Biochemist: The target is a cupin domain-containing protein from Pontibacter.

Target sequence: MAFILSGAASKLEKLNTGRTREWLANKQMGTTQTALLENYFDKGGYVPPHYHDTEELLVCLEGNGRIIIKDEQFDFPAGSTAIIPAMTVHEVQNAGDGVMRMLGFFPDAEPKTIWINE

Starting minibinder: MSRFARLKASFRRFLRRTSRGSGADRRRVAQHFNVAAYLLSDAEMDVLIDVLAGLPSPDEFLAALERIARTHRGRRGRRFLRRFIRRLRRFFRR

Predicted starting complex, target first:
């Protein structure tokens, strides 16, 4: 059965890295095959190195980002889409002076994130 | 081509030449190698690039990777590398 999720069904989650995260859709909210995540990055906000066991699509909606994969950097401005293959360690940074907004799409209703720290 | 990209491409070629596994199995191993390769230092990457250029056997490659894992800085990285080595050994068994 199709249905509409309202803003009241989601939770904003403030994270220590200058990032606010909001699941727009995932298993807990009623999906079976996909998940959609939105991130808001303050100036200097970022996602530390991590990977997923699935492919991920990242869409920059506002601002100017940067994606880092080991020794390579990629500009990630508003209007661009990044294809992040499964098992690809990457970082995301807000490279601009204002807020950056980014969508993350997963072909899994419960995407797994594995952090590279230490 | 970056060092990281070169290493990943060389490893994929190595798998195609040395394994009997299905394409799906080779792809899964290569994906795990992407994470392993991310964890390597520049010097460690150079070692594996050189080893792969020499068209090693599976045993020769595993030996090189084991040596790297023994001296790798970082507890989490060493653990991942050891786990990957076990996966690769299983992959090459019949």
């Amino acid at each position: 059965m199709a249905f509409i999720l309202s803003g009241a069904a989601s939770k904003l989650e403030k994270l220590n890295t200058g990032r606010t995260r909001e699941w727009l859709a995932n298993k807990q909210m009623g999906t079976t095959q996909t998940a959609l995540l939105e991130n808001y990055f303050d100036k200097g906000g970022y996602v530390p190195p991590h990977y997923h066991d699935t492919e991920e699509l990242l869409v920059c909606l506002e601002g100017n980002g940067r994606i880092i994969i080991k020794d390579e950097q990629f500009d990630f401005p508003a209007g661009s889409t990044a294809i992040i293959p499964a098992m690809t360690v990457h970082e995301v940074q807000n490279a601009g002076d204002g807020v950056m907004r980014m969508l993350g799409f997963f072909p899994d209703a419960e995407p797994k994130t594995i952090w590279i720290n230490e | 081509m970056s060092r990281f990209a070169r290493l990943k491409a060389s490893f994929r070629r190595f798998l195609r030449r040395t394994s009997r596994g299905s394409g799906a199995d080779r792809r899964r191993v290569a994906q795990h190698f992407n994470v392993a390769a991310y964890l390597l230092s520049d010097a460690e990457m150079d070692v594996l690039i050189d080893v792969l250029a020499g068209l090693p056997s599976p045993d020769e490659f595993l030996a090189a990777l084991e040596r790297i894992a023994r001296t790798h800085r970082g507890r989490r990285g060493r653990r991942f590398l050891r786990r990957f080595i076990r996966r690769l050994r299983r992959f090459f068994r019949r």

Every structure and binding effect discussed here is computed, not measured. What does binder mutation L40->Q do?

Structural biologist: It ranks far lower than the start. L40 sits in a loop, its backbone hydrogen-bonded to target K70, and with glutamine no reliable complex is predicted. Glutamine has the same backbone, so leucine's side chain may help position the loop.

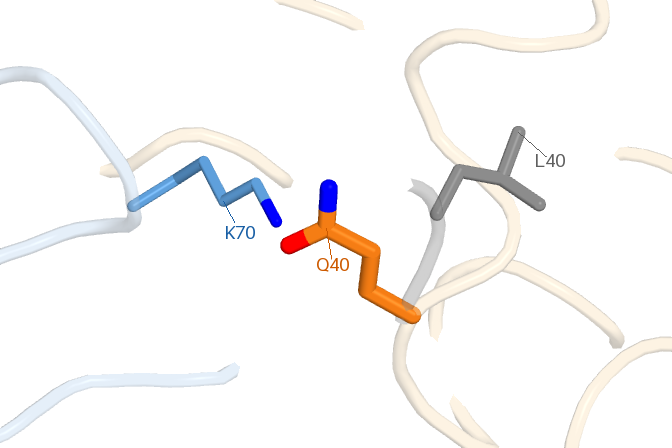
L40->Q overlaid on the earlier pose near target K70, with the old side chain gray, the new orange and target residues blue. The close-ups each come from a single predicted structure, whose polar contacts are dashed; the description keeps to bonds found in a majority of the models.

Biochemist: What about F4->D/Y38->K?

Structural biologist: That mutant underperforms badly in silico. In helix 1, F4 rests against target I69 and K70. In helix 2, Y38 meets target P49, K70, V89 and I116, and its backbone bonds to K70. Replacing both rings with charges leaves the docking uncertain, probably through lost hydrophobic packing, though neither mutation can be singled out.

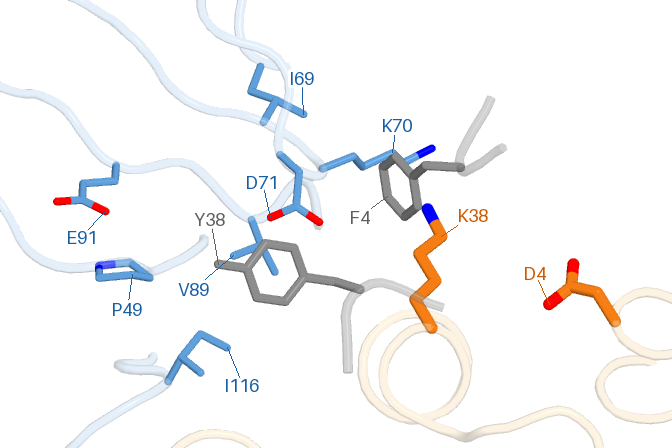
F4->D/Y38->K with target P49, I69, K70, V89 and I116.

Biochemist: And L40->N?

Structural biologist: It is computed to be strongly unfavorable. The binder has no convincing placement, so the bond to target K70 cannot be assessed. With both amides faring poorly, this loop position seems to prefer a hydrophobic side chain.

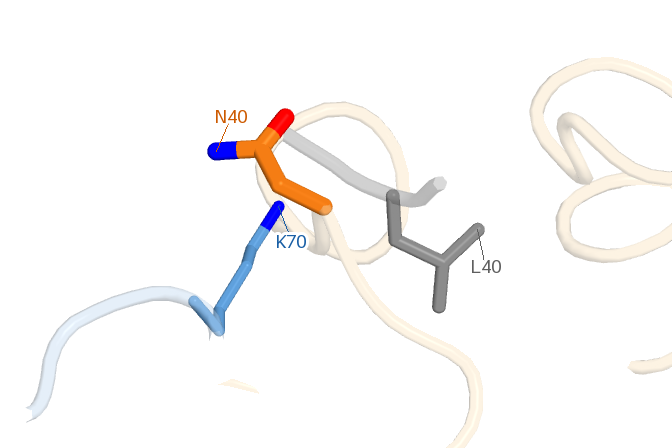
L40->N overlaid on the earlier pose beside target K70.

Biochemist: How does V35->I/R76->V fare?

Structural biologist: It ranks about level with the start and is not kept. V35, in helix 2, contacts target Y51, M87 and V89; isoleucine retains Y51 and M87. R76, in helix 5, only grazes target W115, N117 and E118, whereas valine leans on E118. Both mutations may be tolerated, or their effects may cancel.

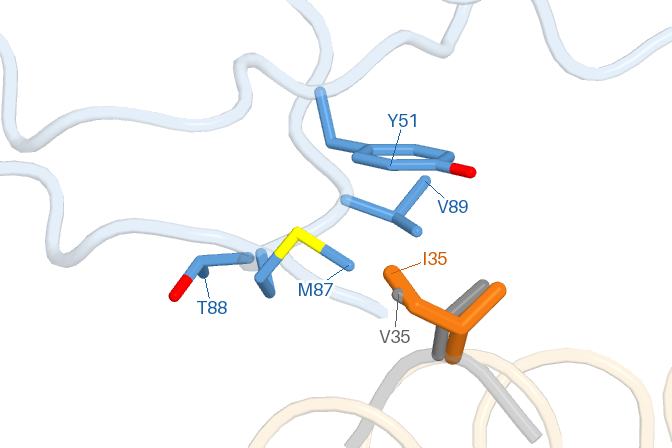
V35->I with target Y51, M87, T88 and V89.

Biochemist: What happens with Y38->D?

Structural biologist: The mutant ranks far lower, and no dependable binding mode emerges. Short, charged aspartate presumably cannot cover the nonpolar surface of target P49, V89 and I116 as tyrosine does.

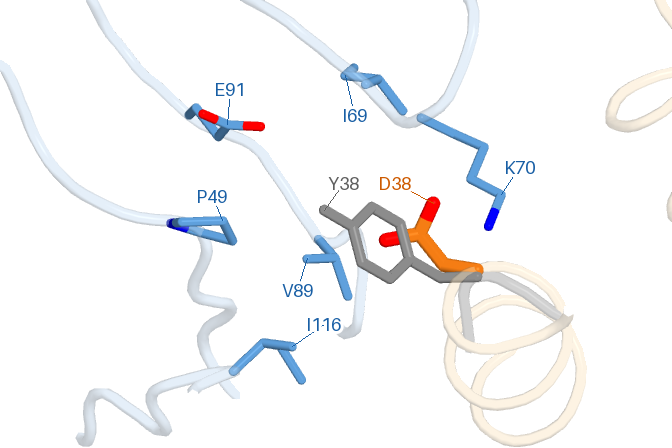
Y38->D overlaid on the earlier pose among target P49, K70, V89 and I116.

Biochemist: And A37->D?

Structural biologist: It is computed to be highly unfavorable. A37, in helix 2, merely brushes target K70, yet aspartate leaves the complex poorly defined. That faint contact doesn't explain the drop; perhaps aspartate, a poor helix former, disturbs helix 2.

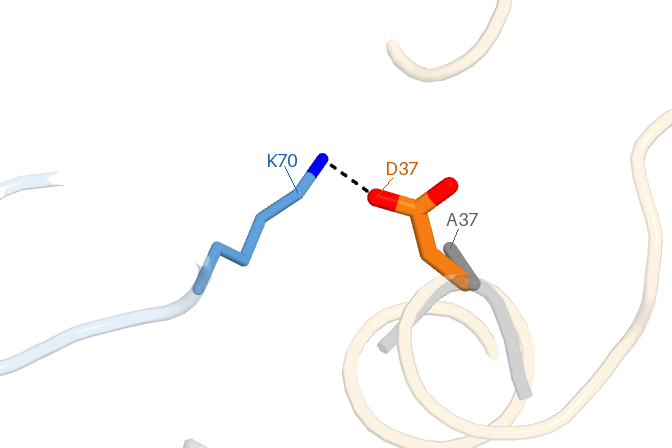
A37->D beside target K70.

Biochemist: What does Y38->W/L39->E give?

Structural biologist: It underperforms by a wide margin in silico. Y38 and the loop residue L39 both lie against target I116, while the mutant cannot be placed with confidence. Tryptophan could be too bulky, or glutamate too polar for that surface; the pair doesn't tell us which.

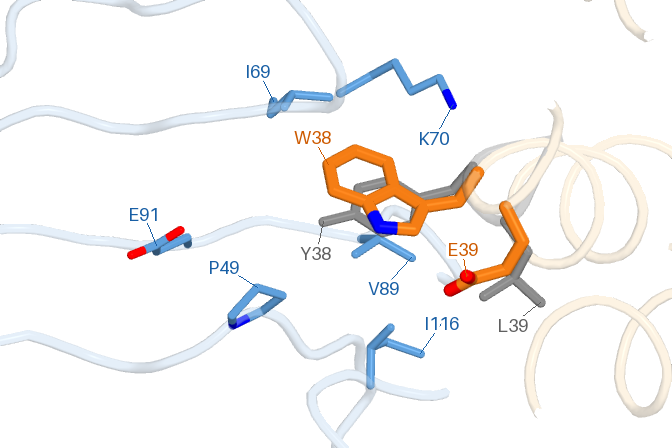
Y38->W/L39->E with target P49, K70, V89 and I116.

Biochemist: How about Y38->Q?

Structural biologist: That ranks far lower, with no trustworthy interface. Glutamine is neutral and can hydrogen-bond, which suggests that losing the ring against target P49, V89 and I116 is costly even without adding charge.

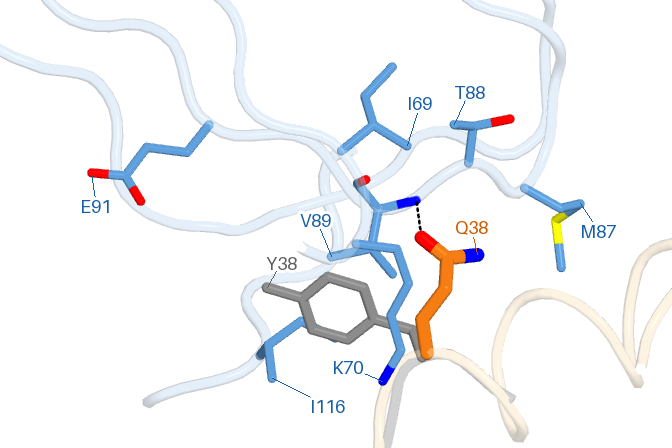
Y38->Q with target K70, M87, V89 and I116.

Biochemist: And V35->F?

Structural biologist: Phenylalanine is computed to be very unfavorable, and the binder's position becomes uncertain. Valine fits against target Y51, M87 and V89, where there may be room for isoleucine's extra carbon but not for a ring.

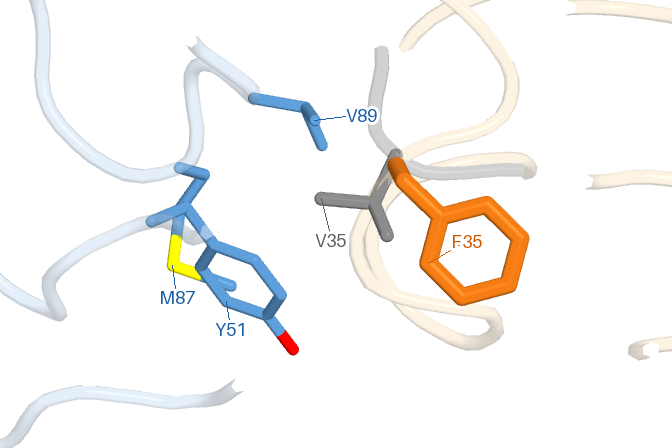
V35->F with target Y51, M87 and V89.

Biochemist: What comes of V35->W/R76->K?

Structural biologist: It ranks far below the start, which remains the best design so far. No clear docking is predicted. Crowding against target Y51 and M87 would fit the phenylalanine result, although lysine at the interface's edge could contribute.

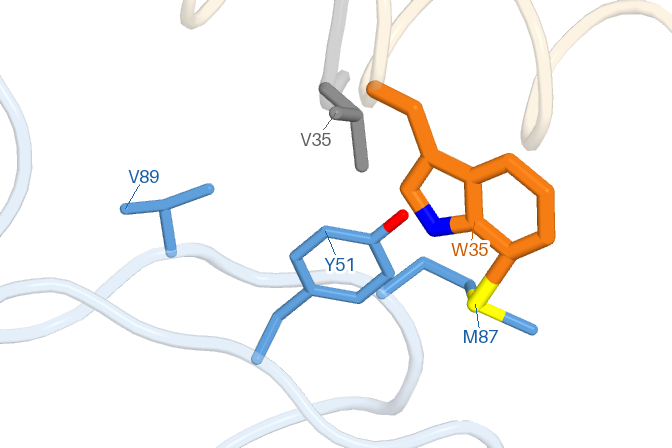
V35->W with target Y51, M87 and V89.

Biochemist: What about F4->Y?

Structural biologist: It greatly outperforms the start in silico and is carried forward. Tyrosine keeps the packing against target I69 and K70, and its backbone gains a hydrogen bond to target D71. Elsewhere, binder F80 now meets target Y51. The added hydroxyl may suit this partly polar patch and subtly reseat the binder.

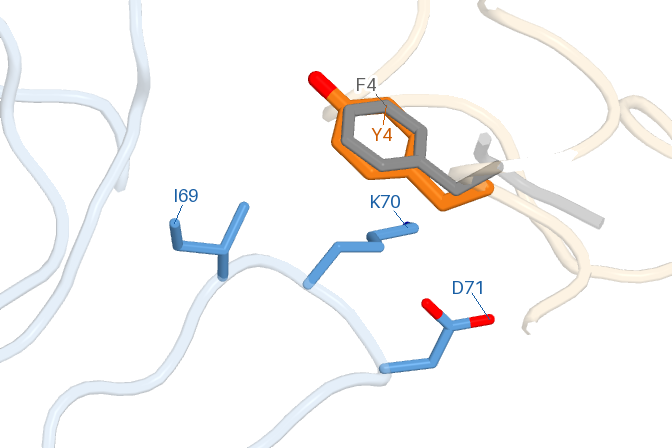
F4->Y with target I69, K70 and D71.

Biochemist: On that background, what does Y38->V do?

Structural biologist: It ranks far lower than the best design so far. Valine keeps the backbone bond to target K70 and packs against K70 and V89, but no longer reaches P49 or I116. Binder F80 also loses target Y51, while binder S2 gains a hydrogen bond to target E72. That bond apparently cannot offset the lost packing.

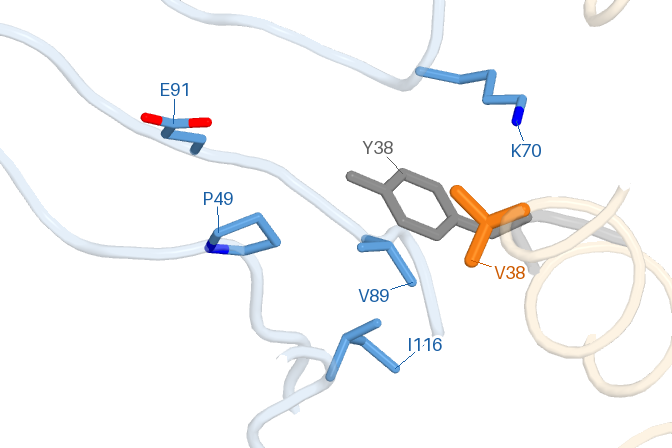
Y38->V with target P49, K70, V89 and I116.

Biochemist: And Y38->I?

Structural biologist: Isoleucine underperforms severely in silico, leaving no credible arrangement of the complex. Hydrophobicity alone seems insufficient: spanning target P49, K70, V89 and I116 probably takes tyrosine's length and flat shape.

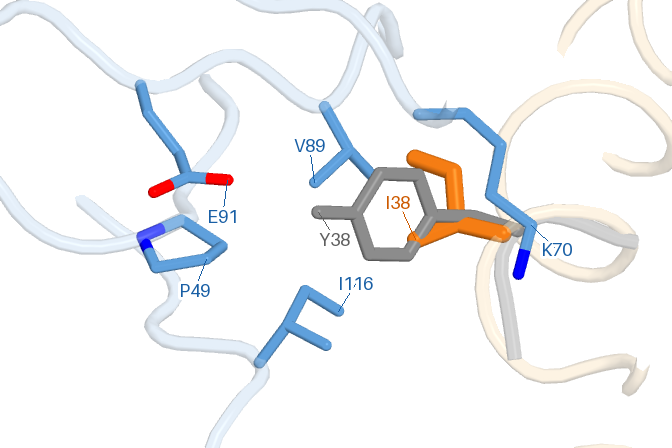
Y38->I overlaid on the earlier pose among target P49, K70, V89 and I116.

Biochemist: How does R76->Q/F80->L fare?

Structural biologist: It ranks higher, and both helix 5 mutations join Y4 in the best design so far. Beforehand, R76 hydrogen-bonds to the backbone of target W115, I116 and E118 and rests on I116. Glutamine bonds to the backbone of W115 and N117 and lies against I116 and E118, while the backbones of binder R75, Q76 and G77 bond to E118.

Leucine gives up F80's packing against target Y51 and I116, only skimming I116, and binder V35 loses target V89. Smaller side chains may let the binder's backbone approach the target's terminal loop, but neither mutation can be credited alone.

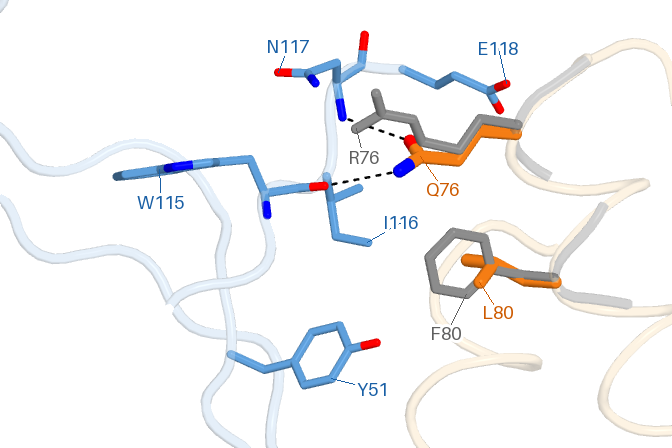
R76->Q/F80->L with target Y51, W115, I116, N117 and E118.

Biochemist: What about Y4->F/Q76->R?

Structural biologist: This double reversion is computed to be unfavorable, so Y4 and Q76 stay. Phenylalanine loses target I69 but keeps K70 and the backbone bond to D71, so that bond doesn't require tyrosine's hydroxyl. Arginine retains only the bond to target W115's backbone. Losses at either site could account for the drop.

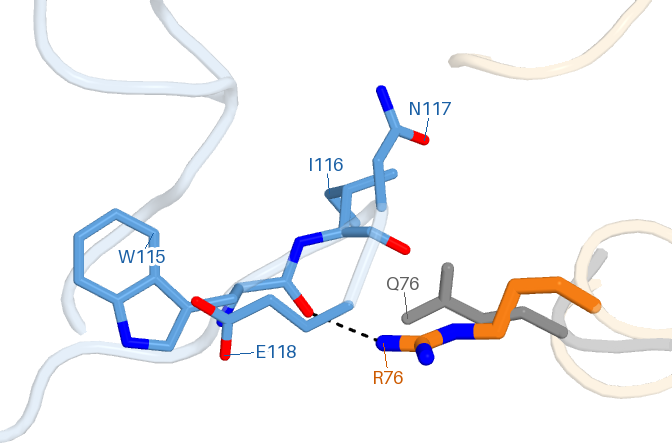
Q76->R with target W115, I116, N117 and E118.

Biochemist: And F91->L?

Structural biologist: The ranking is essentially unchanged, and F91 stays. Neither residue makes lasting contact with the target from this part of helix 5.

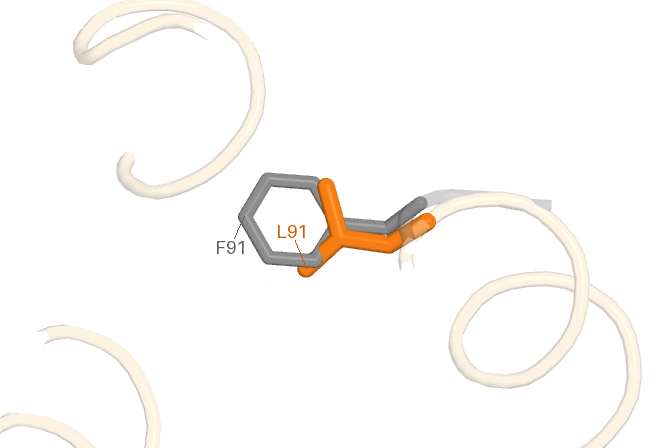
F91->L, with no target residue close enough to draw.

Biochemist: What does R87->L do?

Structural biologist: It outperforms the best design so far in silico and is kept. Neither arginine nor leucine at this helix 5 position consistently touches the target, so contacts don't explain the gain. Leucine might stabilize the binder's fold or ease repulsion in an arginine-rich helix.

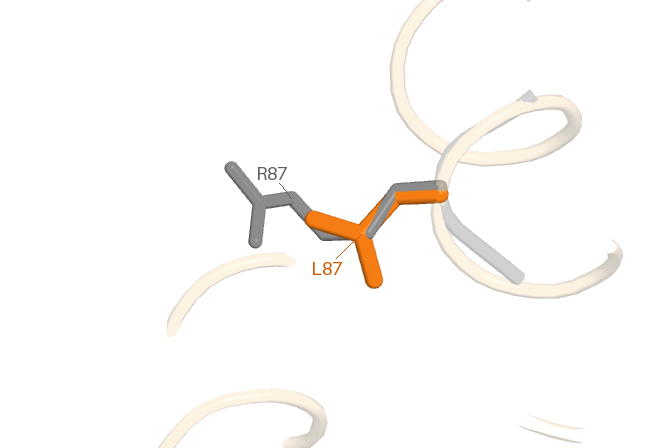
R87->L, with no target residue near enough to show.

Biochemist: Which design is best overall?

Structural biologist: The one carrying F4->Y/R76->Q/F80->L/R87->L. It ranks far higher than the start, and its interface is predicted with confidence.

Final sequence: MSRYARLKASFRRFLRRTSRGSGADRRRVAQHFNVAAYLLSDAEMDVLIDVLAGLPSPDEFLAALERIARTHRGRQGRRLLRRFIRLLRRFFRR

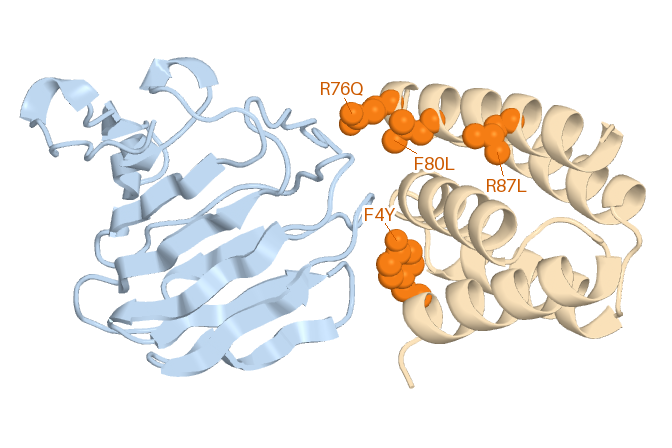
The final complex, with the target pale blue, the binder pale orange and the side chains of F4->Y/R76->Q/F80->L/R87->L as orange spheres.

Biochemist: So what does this target want from a binder?

Structural biologist: The predictions favor closely fitted hydrophobic packing bordered by backbone hydrogen bonds. At the center, they favor tyrosine at binder position 38, spanning target P49, K70, V89 and I116, and a compact branched residue at 35, against target Y51 and M87. Binder Q31 and H32 also contact target M87, L39 meets target I116 and E118, and L40 and M45 engage target K70.

At the edges, they favor tyrosine at binder position 4, beside target I69, K70 and D71, and glutamine at 76, bonding to the backbone of target W115 and N117, though glutamine's gain comes paired with leucine at 80. Leucine at 87 is favored without steady target contact.

On the binder, the predictions argue against aromatic rings at 35, aspartate at 37, polar amides at 40, and trading Y38 for a charged, amide or branched aliphatic side chain.